# Reading a nanobody interface one swap at a time

The surface this nanobody covered was a patch of beta strands and adjoining loops on a YgdI/YgdR-like SH3-like domain-containing lipoprotein from Oceanospirillales. It offered an isoleucine, a leucine and a pair of threonines among charged and polar neighbours. Nothing here was measured: both structures and outcomes were computed.

The target sequence: MKPLYLAAIAATVLLTGCASPHIITMKDGRTIATQDAPEMNDDGFYEYETPEGSDASVNGSEVLEINEK

The starting nanobody: QVQLQESGGGLVQAGGSLRLSCAASGRSFSDYYFGWYRQAPGKEREFVATIILLGGQIYADSVKGRFTISRDNAKNTVYLQMNSLKPEDTAVYYCAALHFLITGIFGTKESAYSYWGQGTQVTVSS

Folding the sequences together gives this model.
């Protein structure tokens, strides 16, 4: 048996296929970067992932525009 | 890089209207927020209006209902329609631009804007 099935696949892959970065502009002018497309939840908040990978949300009534990068 | 040139200022009687234009040169006009700021004699420059990529608009309270900011991406031009003008609207009006990819800032704050025009004088006589 070969114990070196380490699939040596040091695949250097930078995976970007799931990212859909956007910019949220709030009614007060604040701009927020996202890693994904923000989605409205049942409570009226947009949920999104920060560029750092954290989950975050903003009140949808305070959003002015959402633009794809 | 974008370069901005205002026009359309002048002398107008109170209650009158003017339309300011801001011609932008350079690439990617549609990627910028644009703002109008004004500076009256002896005062600090103050926010008037901002328009963002898809036409979202933010106004200072003192001009809401009287002024309208708009943009024409085909002509690379931003407009400020000023109606019901008052003597206190007398100022030099400046156009400013901010690239939308610069985040974590406020599009209503003067310090956010990277590019500025030279200004156009608006004088409202009583």
């Amino acid at each position: 048996m070969k114990p070196l099935y380490l699939a040596a696949i040091a695949a250097t892959v930078l995976l970007t296929g799931c990212a859909s970065p956007h910019i949220i502009t709030m009614k007060d002018g604040r701009t927020i970067a996202t890693q994904d497309a923000p989605e409205m939840n049942d409570d009226g908040f947009y949920e999104y992932e920060t560029p750092e990978g954290s989950d975050a949300s903003v009140n949808g009534s305070e959003v002015l525009e959402i633009n794809e990068k | 890089q974008v370069q901005l040139q205002e026009s359309g200022g002048g002398l107008v009687q109170a209650g009158g209207s003017l339309r300011l234009s801001c011609a932008a040169s350079g690439r990617s006009f549609s990627d910028y927020y644009f703002g109008w700021y004004r500076q009256a004699p002896g005062k600090e420059r103050e926010f008037v209006a901002t328009i963002i990529l898809l036409g979202g608009q933010i106004y200072a309270d003192s001009v809401k209902g009287r002024f309208t900011i708009s943009r024409d991406n085909a002509k690379n031009t931003v407009y400020l329609q000023m109606n019901s003008l008052k003597p206190e609207d007398t100022a030099v009006y400046y156009c400013a631009a901010l690239h939308f990819l610069i985040t974590g800032i406020f599009g209503t704050k003067e310090s956010a804007y990277s590019y500025w025009g030279q200004g156009t004088q608006v004088t409202v006589s009583s």

Numbering runs sequentially along each chain, not by an antibody scheme. At the start, the nanobody's CDR1 loop reached target Thr25 and Thr31, while CDR2 lay against Thr25, Leu64, Glu65 and Asn67. CDR3 covered the target's Ile23, Ala33, Lys69 and the stretch from Asp28 to Thr31. Each round made one swap in the template, meaning the best nanobody so far.

1. Phe106Pro replaced a CDR3 ring that rested against target Asp28, Gly29 and Arg30. With this swap, predicted binding held about steady, and the template stayed. Proline still met Gly29 and Arg30 but not Asp28, and binder Tyr33 and Thr103 lost some packing. The aromatic ring seemed dispensable, or perhaps proline's stiffness offset the losses.

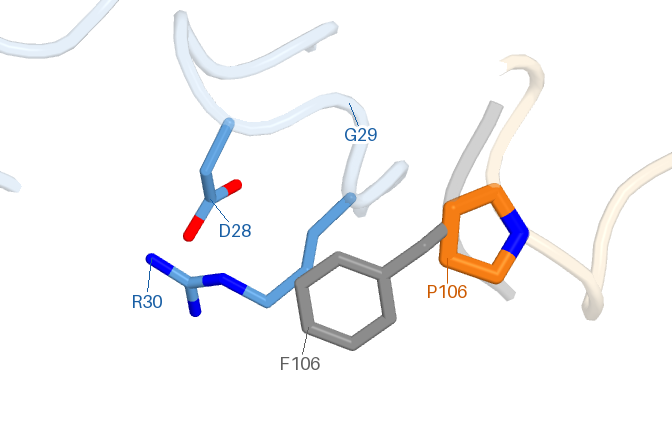
Phe106Pro, with the old side chain in gray, the new one in orange, and target Asp28, Gly29 and Arg30 in blue. Dashes in these pictures mark polar contacts in a single prediction; the text follows the consensus of the predictions, so the two can differ.

2. Gly55His added a side chain to a CDR2 glycine whose backbone hydrogen-bonded to target Glu65. Relative to the template, the variant was predicted to bind worse and was dropped. It could not be placed reliably on the target, so contacts offered no explanation. Glycine allows backbone angles that other residues resist, which may have mattered here.

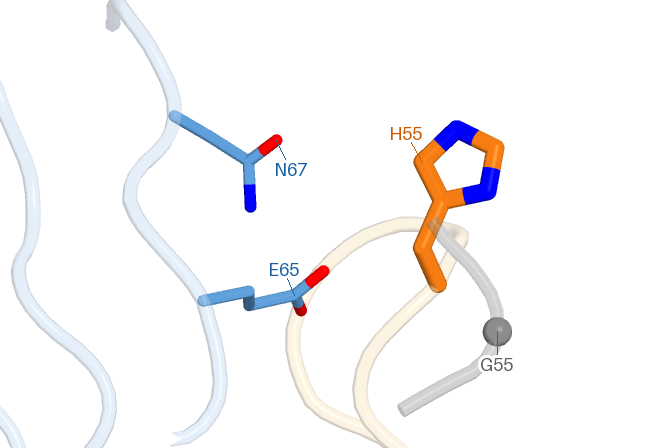
Gly55His, shown with target Glu65 and Asn67.

3. Gly107Leu changed a CDR3 glycine that shared a backbone-to-backbone hydrogen bond with target Gly29. Where this swap was made, computed affinity climbed sharply, and the variant became the template. Leucine kept the bond and settled against target Gly29 and Thr31, although binder Tyr33 let go of target Thr25. The nonpolar side chain probably covered surface that glycine had left bare.

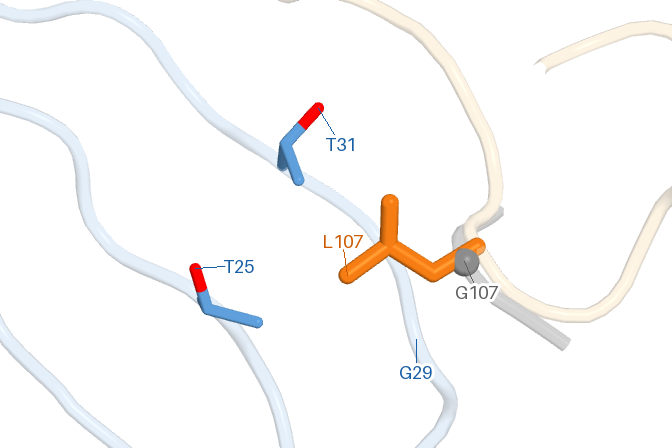
Gly107Leu, shown with target Thr25, Gly29 and Thr31.

4. Phe106Pro came up again, now beside Leu107, in a template where the phenylalanine leaned only on target Arg30. For this variant, predicted binding improved greatly, and it became the template. Proline kept the Arg30 contact. Binder Tyr33 regained its hydrogen bond to target Thr25, and binder Thr103 met target Thr31, while binder Gly104 and Ile105 gave up backbone bonds to that threonine. Proline restricts the backbone and may have steadied a loop shape that paid off only with leucine next door.

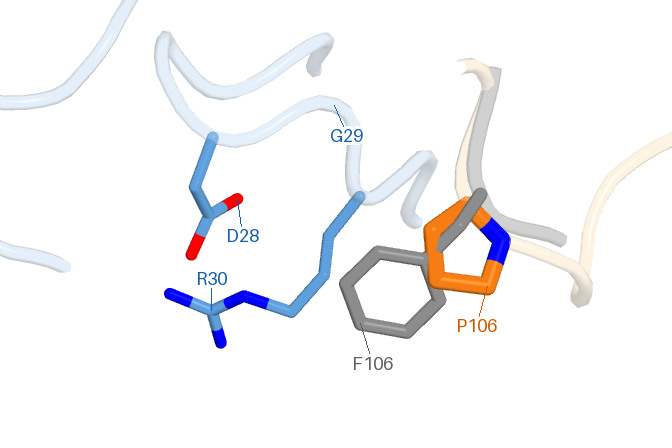
Phe106Pro, shown with target Asp28, Gly29 and Arg30.

5. Ile52Tyr put a large ring in CDR2, where isoleucine had nestled against target Thr25, Leu64 and Glu65. With tyrosine, modelled binding weakened severely, and the swap was discarded. The ring touched the same residues and added a hydrogen bond to the backbone of target Met26. However, binder Tyr33 and Gly104 lost hydrogen bonds, and binder Leu107 lost its packing against target Gly29. Making room for the ring may have disturbed the other loops.

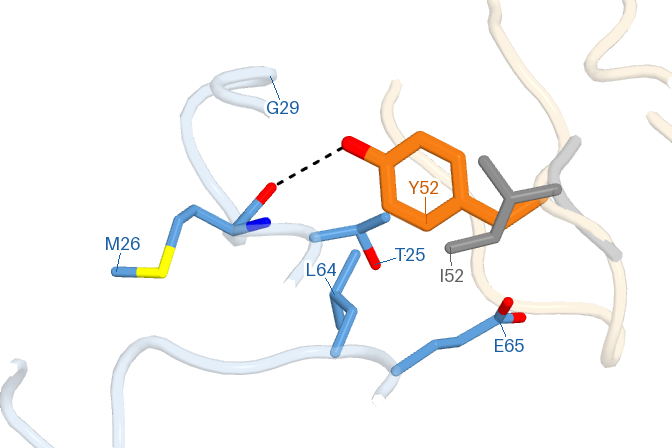
Ile52Tyr among target Thr25, Met26, Gly29, Leu64 and Glu65.

6. Leu53Phe enlarged a CDR2 side chain that lay against target Asn67. Relative to the template, it was predicted to bind far worse, so leucine stayed. Phenylalanine still met Asn67, and the only loss was the hydrogen bond from binder Tyr33 to target Thr25. The contacts did not explain so large a drop.

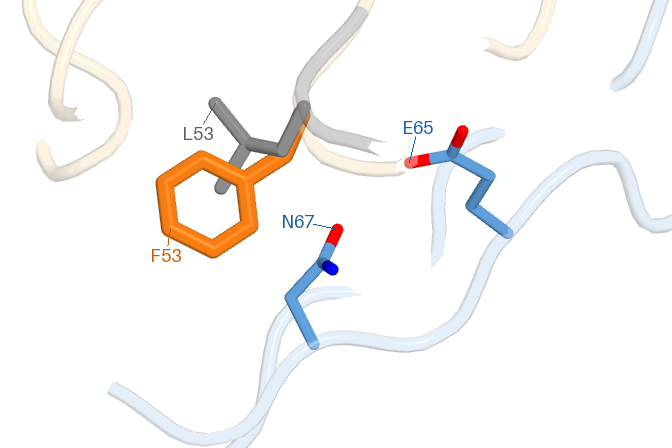
Leu53Phe, shown with target Glu65 and Asn67.

7. Tyr33Phe removed the hydroxyl from a CDR1 residue that hydrogen-bonded to target Thr25. Where this swap was made, predicted affinity was roughly preserved, and the template kept its tyrosine. Phenylalanine only grazed target Thr25 and Thr31. The bond was apparently worth little, as often happens when water can satisfy the same groups.

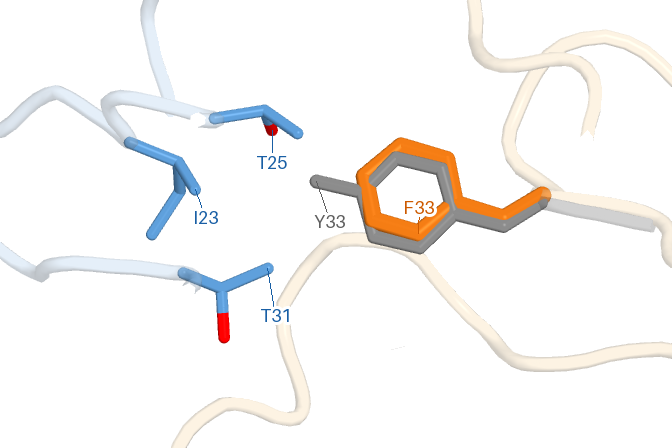
Tyr33Phe, shown with target Ile23, Thr25 and Thr31.

8. Phe100Arg put a positive charge in CDR3, where the ring had sat against target Ile23 and Lys69. For the arginine variant, computed binding deteriorated, and the template stood. Arginine kept touching Lys69 and hydrogen-bonded to the backbone of target Glu68, but it left Ile23, and binder Tyr33 lost its bond. A new polar link probably could not repay the lost nonpolar contact, especially next to a like-charged lysine.

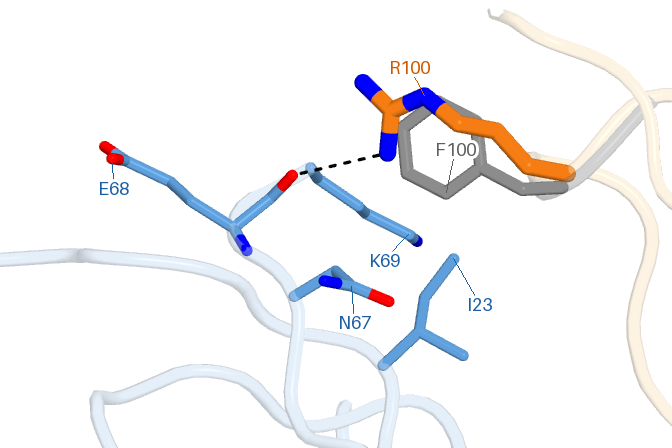
Phe100Arg among target Ile23, Asn67, Glu68 and Lys69.

9. Ile52His placed a polar ring where isoleucine touched target Thr25, Leu64 and Glu65. With histidine, predicted binding weakened greatly, and the swap was dropped. The nanobody shifted, with histidine meeting target Ile23 and hydrogen-bonding to Thr25. Binder Asp31 gained a salt bridge to target Lys69, but binder Leu53 left target Asn67 and binder Leu54 lost its backbone bond to target Glu65. As with tyrosine, a ring seemed to fit this spot poorly.

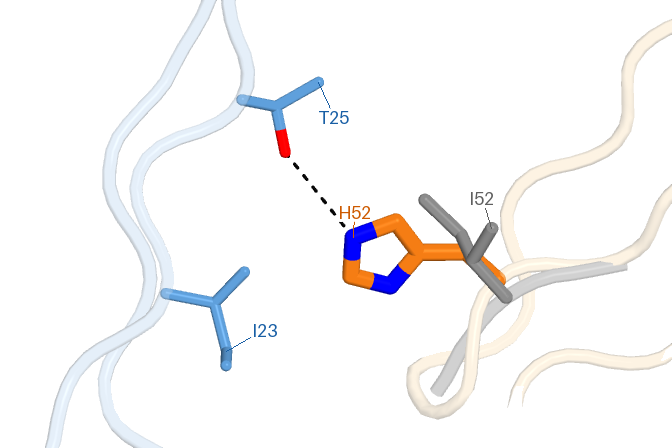
Ile52His with target Ile23 and Thr25, the old binder laid onto the new pose.

10. Gly55Arg gave a long, charged side chain to the glycine whose backbone bonded to target Glu65. Relative to the template, this variant was expected to bind far worse and was set aside. The backbone bond survived, yet no salt bridge formed with the glutamate. Binder Leu53 gained a backbone bond to Glu65, while binder Gly104 lost one to target Thr31. Together with the histidine result, this suggested that the loop needed glycine's small size or flexibility.

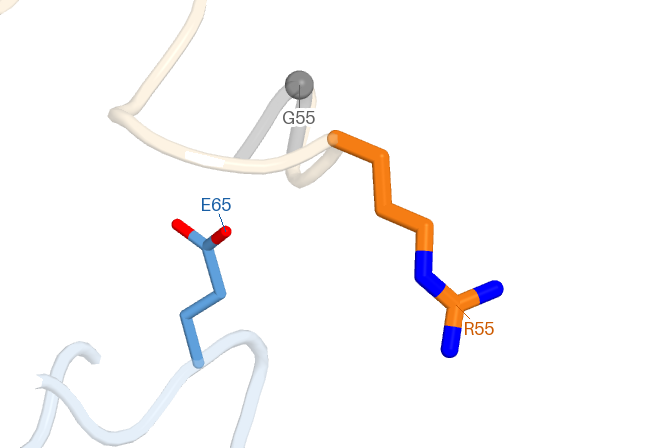
Gly55Arg, shown with target Glu65.

11. Phe100Asn exchanged the ring lying on target Ile23 and Lys69 for a short amide. Where this swap was made, modelled affinity fell steeply, so phenylalanine remained. Asparagine only brushed target Ile23 and Asn67. Its CDR3 neighbours changed partners too: Leu101 left target Lys69 and Thr103 left target Ile23, while Ile102 picked up target Ile23 and Thr31. Asparagine was probably too short and polar to anchor this part of the loop.

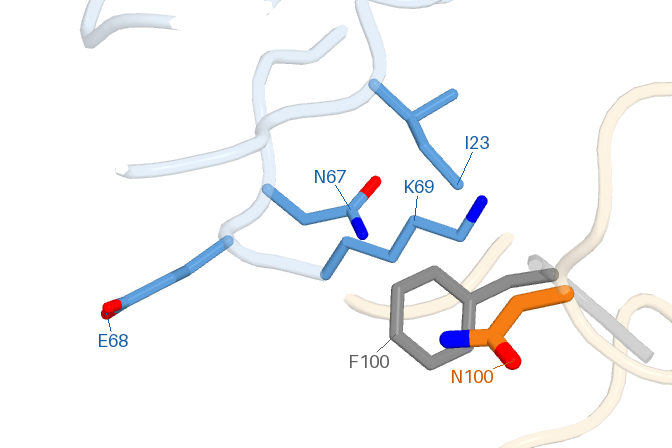
Phe100Asn among target Ile23, Asn67, Glu68 and Lys69.

12. Ile52Thr brought a smaller, hydroxyl-bearing side chain to the position touching target Thr25, Leu64 and Glu65. For the threonine variant, predicted binding improved, and it became the template. Threonine left Thr25 but stayed against Leu64 and Glu65, hydrogen-bonding to the latter. Binder Leu53 gained a backbone bond to that glutamate as binder Gly55 and Gly56 lost theirs, and binder Tyr33 met target Thr31. Threonine branches like isoleucine, so it likely kept a compact fit while giving the carboxylate a partner.

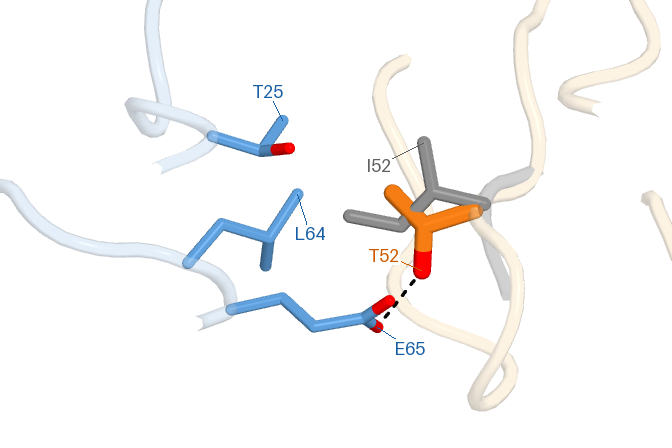
Ile52Thr, shown with target Thr25, Leu64 and Glu65.

13. Leu107Gln replaced the leucine that covered target Gly29 and Thr31 and bonded to the Gly29 backbone. With glutamine, computed binding weakened drastically, and leucine was retained. The prediction gave no trustworthy placement, so the new contacts were unknown. Since the two side chains are similar in size, leucine's advantage probably came from its nonpolar character or shape more than from bulk alone.

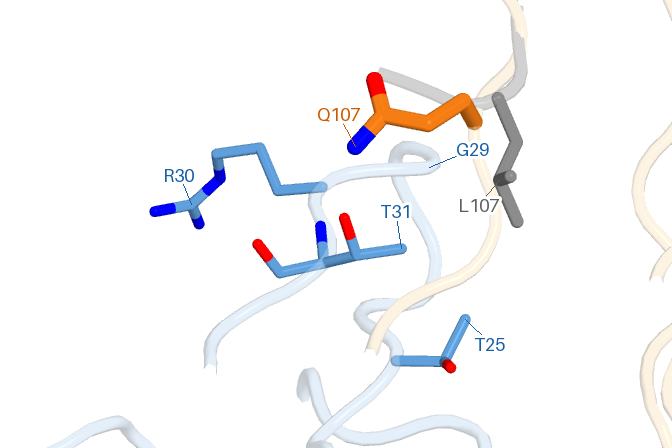
Leu107Gln laid onto the earlier design's pose, with target Thr25, Gly29, Arg30 and Thr31.

14. Phe100Ala trimmed away a ring that by now touched target Ile23, Asn67 and Lys69. Relative to the template, it was predicted to bind far worse and was not kept. Alanine scarcely reached Ile23, and binder Thr52 lost target Leu64, though binder Leu54 gained Asn67. As with asparagine, a short side chain apparently could not span this patch.

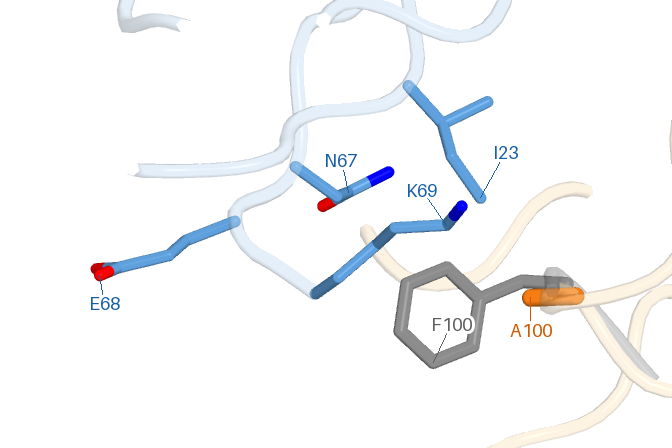
Phe100Ala among target Ile23, Asn67, Glu68 and Lys69.

15. Pro106Asp introduced a negative charge where proline rested on target Arg30. Where this swap was made, expected affinity dropped sharply, and proline stayed. Aspartate only skimmed target Asp28, Gly29 and Arg30, forming no salt bridge. Binder Gly104 and Ile105 regained backbone bonds to target Thr31, and binder Thr103 traded Thr31 for target Ala33. The loop seemed to relax toward its pre-proline arrangement, and repulsion from Asp28 may have added to the cost.

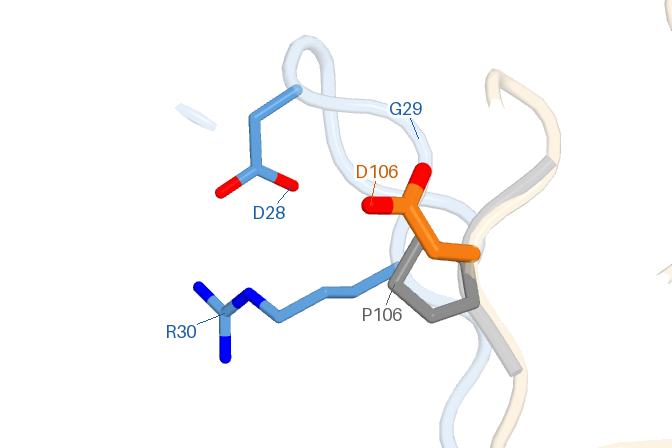
Pro106Asp, shown with target Asp28, Gly29 and Arg30.

16. Phe100Tyr added a hydroxyl to the ring contacting target Ile23, Asn67 and Lys69. For the tyrosine variant, modelled binding deteriorated, leaving the template unchanged. Tyrosine held Ile23 and Lys69 but not Asn67, while binder Thr52 and Leu53 lost their packing against target Leu64 and Asn67, respectively. The hydroxyl may have nudged the ring and neighbouring CDR2 out of place.

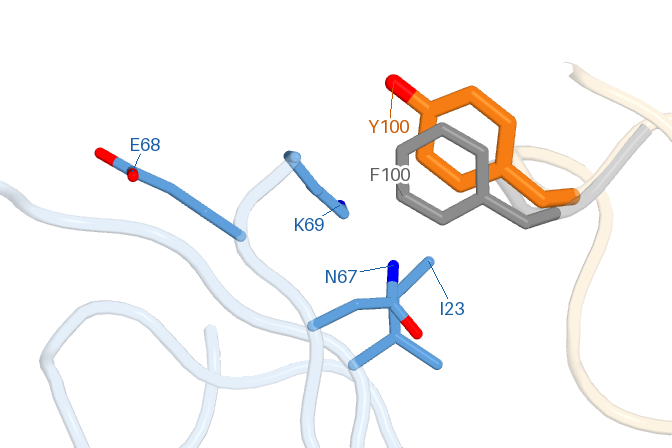
Phe100Tyr among target Ile23, Asn67, Glu68 and Lys69.

The best design overall was the template from round 12, carrying Ile52Thr, Phe106Pro and Gly107Leu. It was predicted to bind far better than the start, and its interface was modelled with confidence.

Its sequence: QVQLQESGGGLVQAGGSLRLSCAASGRSFSDYYFGWYRQAPGKEREFVATITLLGGQIYADSVKGRFTISRDNAKNTVYLQMNSLKPEDTAVYYCAALHFLITGIPLTKESAYSYWGQGTQVTVSS

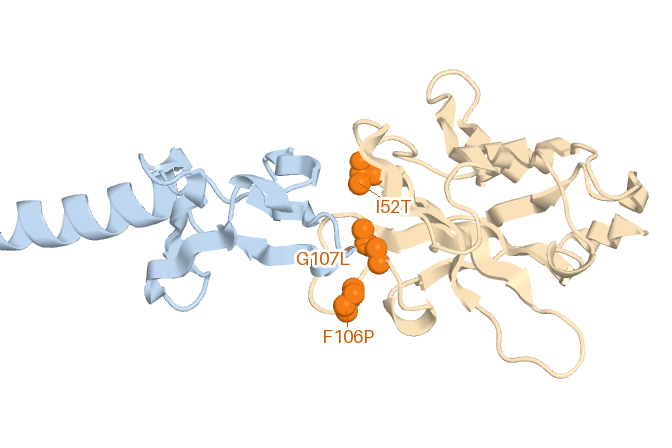
The whole final complex, with the target in pale blue, the binder in pale orange and the side chains that differ from the start as orange spheres.

So what did this target want from a binder? In CDR3, the predictions favored nonpolar side chains: phenylalanine at 100 across target Ile23, Asn67 and Lys69, and leucine at 107 over target Gly29 and Thr31. They also favored proline at 106 against target Arg30, but only once that leucine was present. In CDR2, they favored a compact, hydrogen-bonding threonine at 52 beside target Leu64 and Glu65, leucine at 53 against target Asn67, and glycine at 55. CDR1 position 33 accepted either tyrosine or phenylalanine.

The predictions argued against rings at binder positions 52 and 53, bulky residues at 55, aspartate at 106 and a polar side chain at 107. Every replacement tried at 100 was disfavored, the short ones most of all. Placing an opposite charge near target Glu65 or Arg30 did not help either: on this surface, the predictions favored a close fit first, and a new hydrogen bond only where the side chain also suited the space.